# Fitting a minibinder to a thioesterase domain-containing protein

A surface that mixes positive charges, hydrophobic side chains and exposed backbone asks a binder to match three kinds of chemistry within a small area. A site on a thioesterase domain-containing protein from Hyphomicrobiales posed this problem for a 67-residue minibinder.

Target sequence: MDEMTQKTPRPRPDLLIATEGEFAGWRTWSRDSFESNNGPFWHRFEEDGSVRCAFRVEKKHLNGMRNVHGGCYMTFADYCLFAFASRELEAPAVTVSFACEFLDAAKEGELIVATGGITRAGGSLIFLRGTLHSGDRPLFTFSGTIKRMKKKA

Starting binder sequence: MLPPINLDFLDEDDLKDEEDILAIAEEFAQRAKDAGYIGPGPPTPEQAAYYYAKAMEAVEKQRRKLQ

All structures and binding outcomes described here were predicted from models of the interface, and none was measured.

The target's strands presented hydrophobic V94, V96, L125 and F127 alongside basic R120, R129 and K147, while its loops supplied G122, G123, S124, M149 and K150. The binder met them with an N-terminal loop and its first two helices. Throughout, residues numbered above 67 belong to the target, and all others to the binder. Each candidate was made from, and compared with, the best design so far, called the template.

## E27K

E27, on the binder's second helix, lay against target F127 and formed a salt bridge with R129. E27K, when placed in the template, shifted predicted binding very unfavorably. No reliable binding pose emerged, probably because reversing the charge replaced attraction to R129 with repulsion. The starting design remained the template.

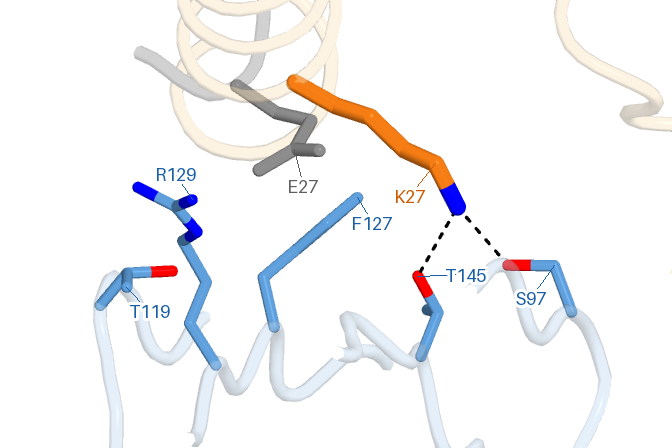
E27K near target F127 and R129, with the old side chain in gray, the new one in orange and target residues in blue. Dashes in these pictures mark polar contacts in a single prediction; the description keeps to bonds found in a majority of the models.

## A23S

A23, one helical turn earlier, rested its methyl group against target R120 and F127. In silico, A23S lowered the expected affinity and was discarded. The serine's contacts could not be established, but a hydroxyl may have been costly to bury beside an aromatic ring without a hydrogen-bonding partner.

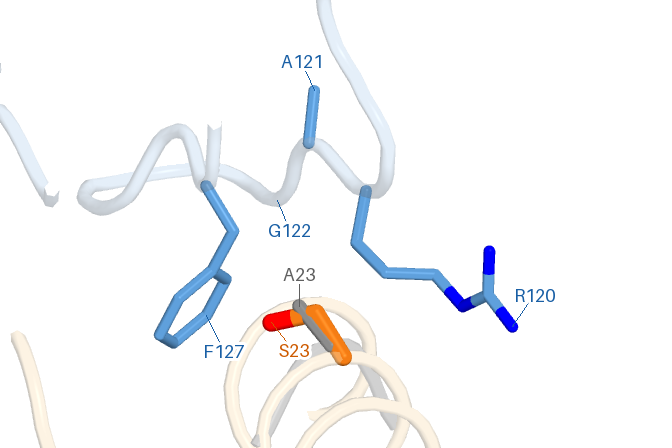
A23S beside target R120, A121, G122 and F127.

## D20N

D20, on the second helix, hydrogen-bonded to the target backbone at G123, S124 and L125, and to the S124 side chain. With D20N, predicted binding improved relative to the template, and the mutation was carried forward.

Asparagine kept these hydrogen bonds. Elsewhere, binder F9 exchanged a backbone hydrogen bond to K147 for packing against it, and I24 lost contact with F127. The contacts offered no clear explanation, although a neutral amide may have been easier than a carboxylate to strip of water against the loop.

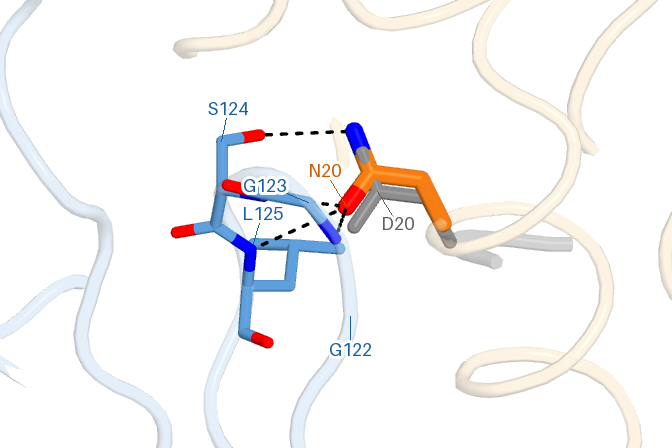
D20N at the target segment from G122 to L125.

## E26Q and E27D

On the second helix, E26 packed and formed a salt bridge with target R120, while E27 engaged F127 and R129. Placing E26Q and E27D in the template shifted computed binding unfavorably, and neither was kept.

Q26 touched and hydrogen-bonded to R120, while the shorter D27 still reached F127, but both salt bridges were gone. Other contacts rearranged, including loss of the hydrogen bond from binder N6 to the V96 backbone. Separation from R129 was a plausible cause, though the mutations were not tested apart.

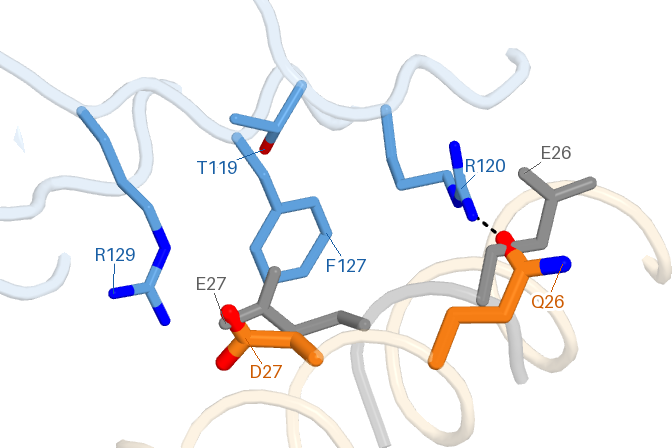
E26Q and E27D with target T119, R120, F127 and R129.

## E26K

E26K reversed the charge of the glutamate paired with target R120. In silico, it was expected to lower affinity sharply, and the template was retained. The binder could not be placed with confidence, which suggested repulsion between the lysine and that arginine.

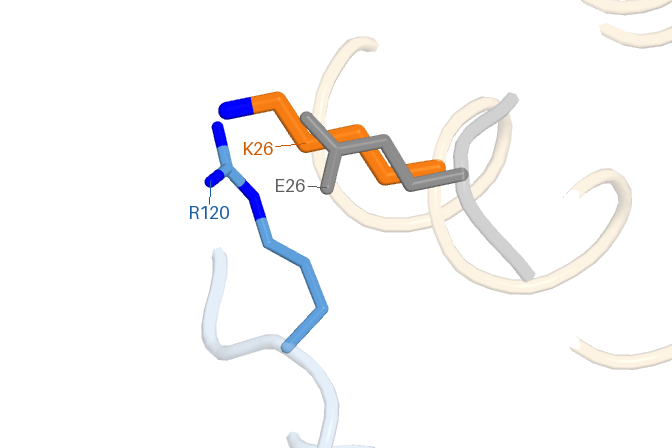
E26K near target R120, with the variant laid onto the earlier design's pose.

## N20T

N20T replaced the asparagine that hydrogen-bonded along the target backbone from G123 to L125. Relative to the template, modelled binding deteriorated, so N20 stayed.

Threonine bonded to the backbone and side chain of S124 but lost the bonds to G123 and L125. Its short, branched side chain apparently could not span the segment as aspartate and asparagine had.

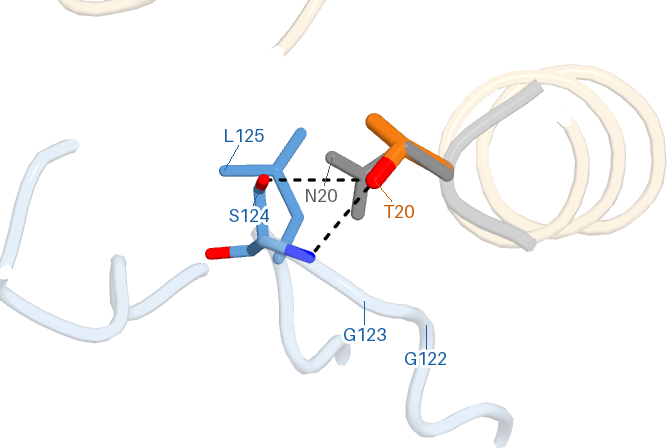
N20T beside target G122, G123, S124 and L125.

## E27F

E27F put an aromatic ring where glutamate had contacted target F127 and R129. In the template, this mutation caused a large unfavorable shift in predicted binding and was dropped. No dependable pose was found. Any stacking with F127 presumably failed to make up for the missing salt bridge.

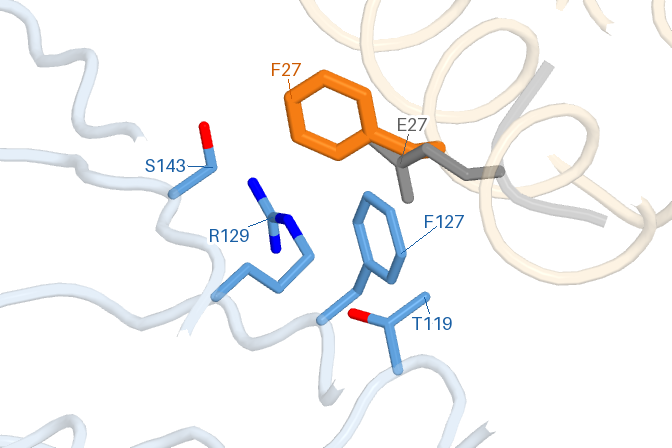
E27F among target T119, F127, R129 and S143.

## E27Y

E27Y exchanged the same glutamate, beside target F127 and R129, for a ring bearing a hydroxyl. In silico, predicted affinity fell steeply, and the template stood. The pose was again uncertain, and a neutral hydrogen-bonding group seemed a poor substitute for a carboxylate.

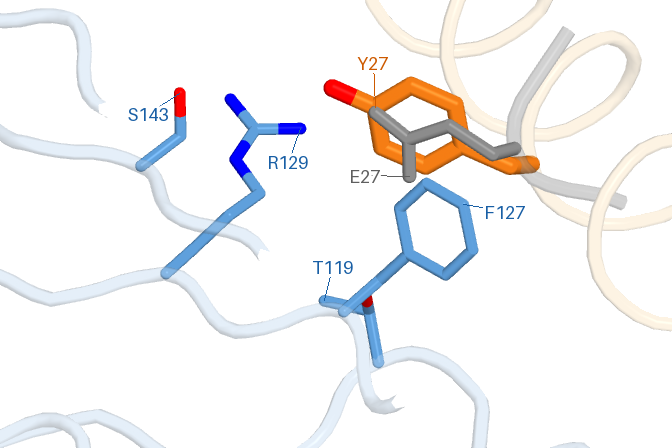
E27Y among target T119, F127, R129 and S143.

## E26W and E27D

This candidate enlarged the binder's partner for target R120 and shortened its partner for R129. Relative to the template, computed binding deteriorated, and the pair was set aside.

W26 lay against R120 and D27 against F127, with neither salt bridge present, and N6 again lost its bond to V96. Two candidates containing D27 had now fared alike, which cast suspicion on the shorter acid without isolating it.

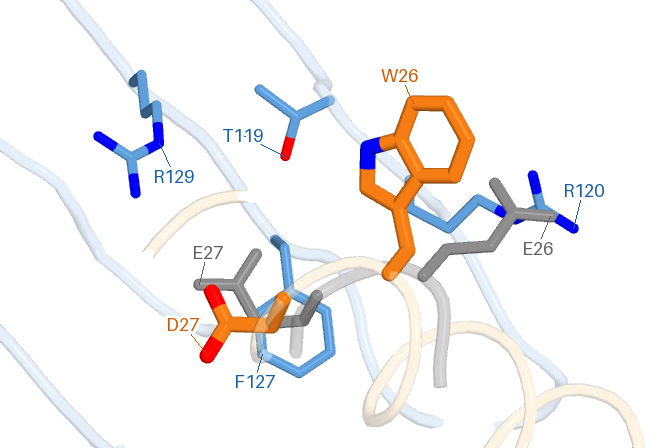
E26W and E27D with target T119, R120, F127 and R129.

## E26N

E26N substituted a shorter, neutral amide for the glutamate that paired with target R120. When placed in the template, it shifted predicted binding favorably, and it joined D20N.

N26 still touched R120 without a salt bridge, while F9 lost its packing against K147. These contacts did not explain the gain. One possibility was that the original ion pair had not repaid the cost of removing water from its charges.

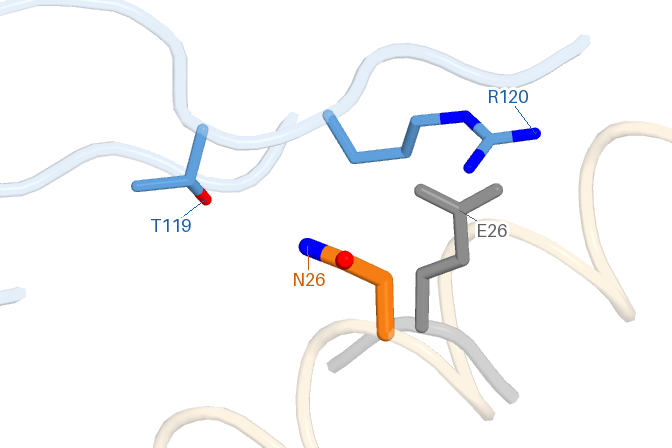
E26N next to target T119 and R120.

## F9W

F9, in the binder's N-terminal loop, rested on target V96. In silico, F9W raised the expected affinity, and this candidate became the template.

Tryptophan kept the V96 contact and also reached V94 and M149. The larger indole probably helped by covering more of this hydrophobic patch.

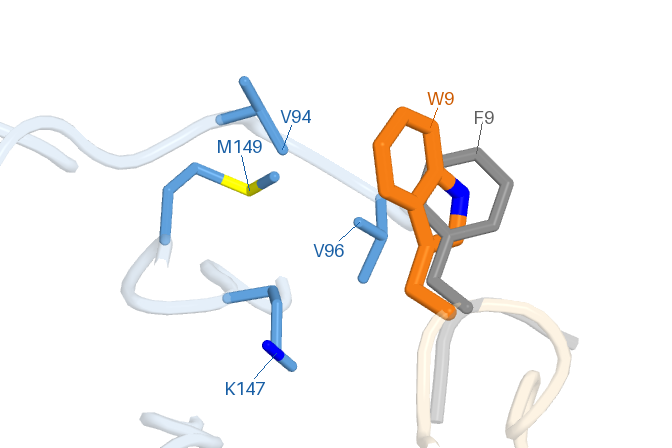
F9W with target V94, V96, K147 and M149.

## D14L and A23T

D14, on the first helix, hydrogen-bonded to target S124 and formed a salt bridge with K147, while A23 sat against R120 and F127. With D14L and A23T, predicted binding deteriorated greatly relative to the template, and both were rejected.

The model gave no trustworthy pose. Leucine could not supply the aspartate's polar interactions, and threonine may have crowded the alanine's site, so either or both could have been responsible.

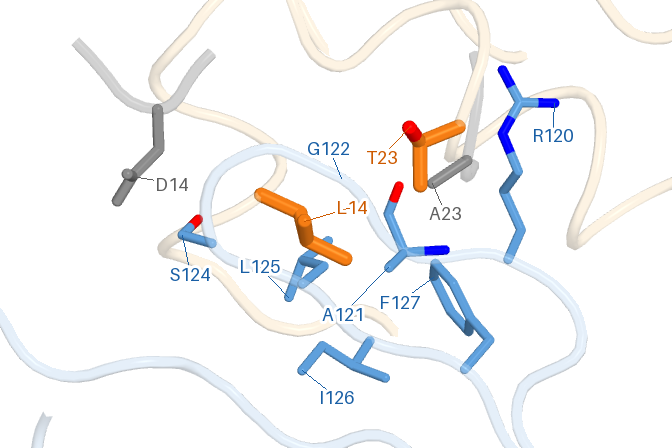
D14L and A23T near target R120, S124 and F127, superimposed on the earlier design's pose.

## E19N and D34M

Toward opposite ends of the second helix, E19 touched target G122 and D34 formed a salt bridge with R129. E19N and D34M, placed together in the template, shifted modelled binding very unfavorably and were not retained.

New contacts could not be assigned reliably. Removing two acids may have weakened attraction to the basic site, but the share of each mutation was unknown.

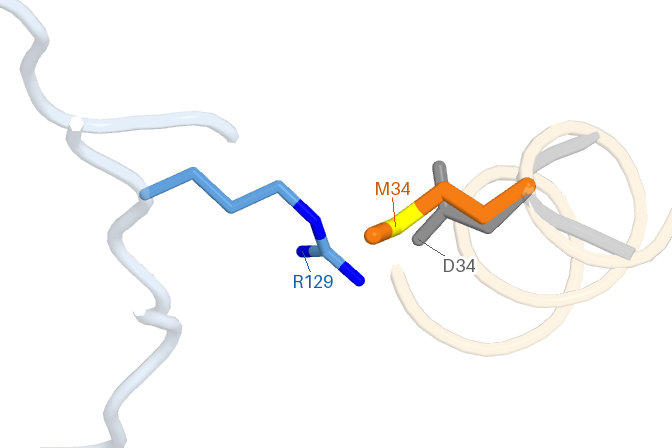
D34M near target R129, with the variant laid onto the earlier design's pose.

## E27A

E27A trimmed the side chain that contacted target F127 and R129 to a methyl group. In silico, it was expected to lower affinity greatly, and E27 stayed. No convincing pose remained. Since a small replacement fared as poorly as bulky ones, loss of the glutamate's interactions was a likelier common cause than crowding.

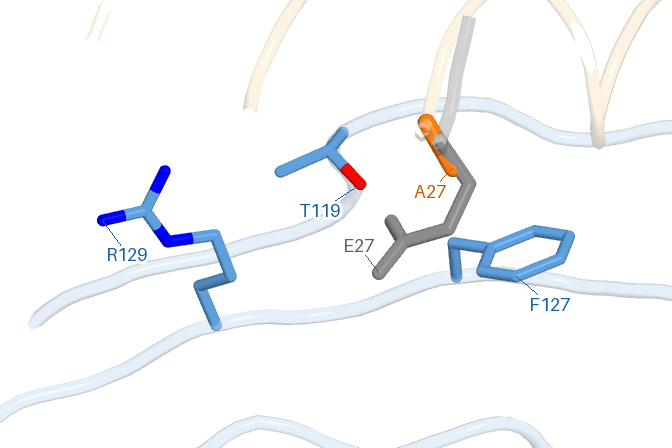
E27A beside target T119, F127 and R129.

## N26Y and K54M

N26 lay against target R120, whereas K54, on the third helix, had no persistent target contact. With N26Y and K54M, predicted binding improved relative to the template, and both were carried forward.

Y26 maintained the R120 contact, and M54 made no lasting contact of its own. An aromatic face can interact favorably with arginine, making tyrosine the more obvious explanation, but an indirect contribution from M54 could not be excluded.

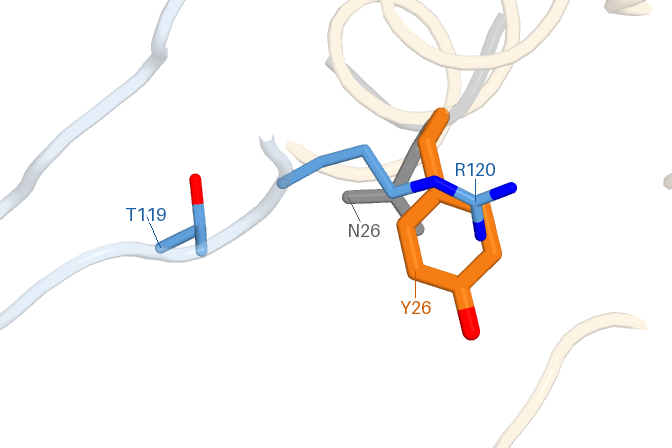
N26Y next to target T119 and R120.

## E27W

E27W introduced the largest aromatic side chain in place of the glutamate at target F127 and R129. In the template, it produced a strongly unfavorable shift in computed binding and was discarded. The pose was unresolved, and the missing salt bridge was once more the likely cause.

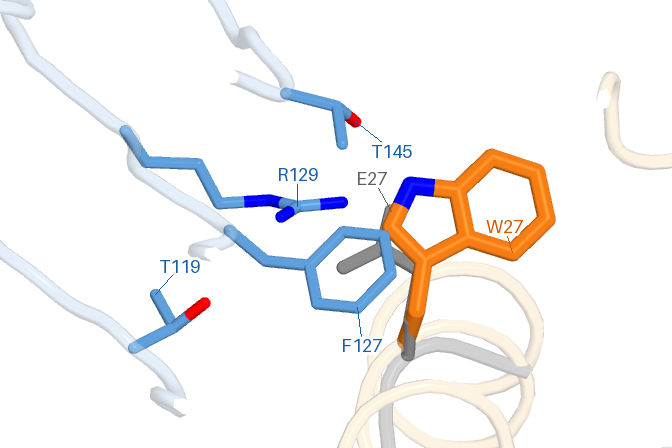
E27W near target T119, F127, R129 and T145, superimposed on the earlier design's pose.

## L7F and A23L

L7, in the N-terminal loop, only grazed target L125, while A23 nestled against R120 and F127. In silico, L7F with A23L sharply lowered predicted affinity, leaving the template unchanged.

No bound arrangement could be trusted. Leucine may have been too large for position 23, in keeping with the serine and threonine candidates, although L7F might also have contributed.

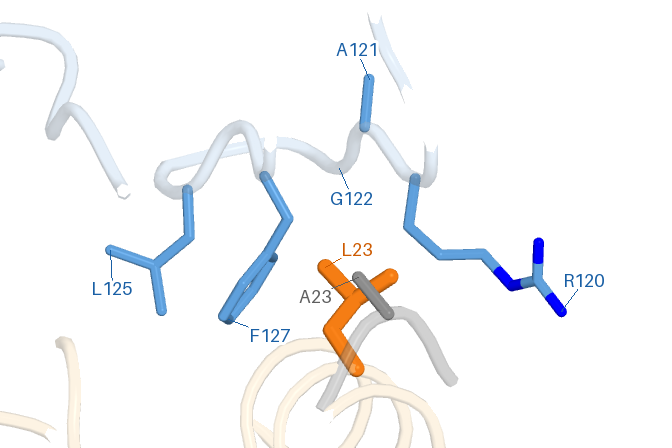
A23L among target R120, A121, G122, L125 and F127.

## Y26F and Q30F

On the second helix, Y26 contacted target R120 and Q30 contacted R129. With Y26F and Q30F, modelled binding persisted essentially unchanged relative to the template, which was kept.

Each phenylalanine preserved its predecessor's contact and also touched T119. The added packing may have been worth little, or the two mutations may have offset each other.

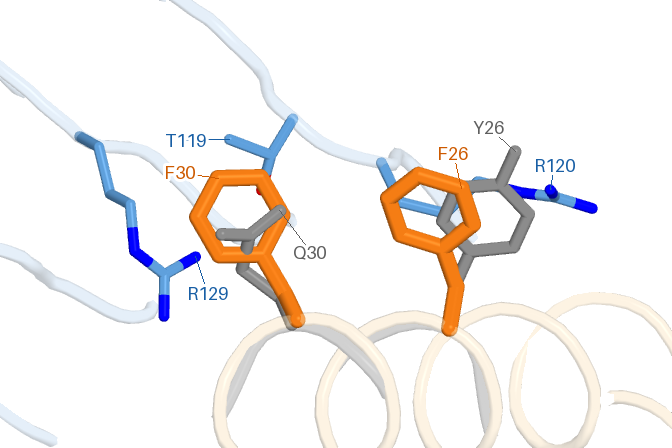
Y26F and Q30F with target T119, R120 and R129.

## The design carrying F9W, D20N, E26Y and K54M

The best design combined F9W, D20N, K54M and E26Y, the last reached by way of asparagine. It was predicted to bind far better than the starting design, and its interface was modelled with confidence.

Final binder sequence: MLPPINLDWLDEDDLKDEENILAIAYEFAQRAKDAGYIGPGPPTPEQAAYYYAMAMEAVEKQRRKLQ

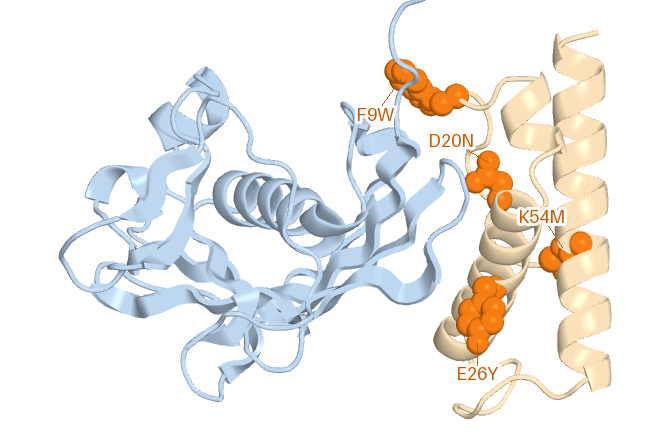
The final complex, with the target in pale blue, the binder in pale orange and side chains that differ from the start as orange spheres.

For this target, the predictions favored glutamate at binder position 27, long enough to lie on F127 and still pair with R129. They preferred asparagine at position 20, bonding to the backbone from G123 to L125, and tryptophan at position 9, covering V94, V96 and M149. Alanine suited position 23, although only its replacement by serine was tested alone.

The two target arginines called for different partners. Whereas R129 favored an acid, R120 was better served by a neutral residue at position 26, either asparagine or, alongside K54M, tyrosine. Paired mutations gave more tentative support for keeping D14 opposite K147, E19 beside G122 and D34 opposite R129.

The predictions argued against lysine at position 26 or 27, a shorter acid or an uncharged replacement at 27, threonine at 20, and added bulk or polarity at 23.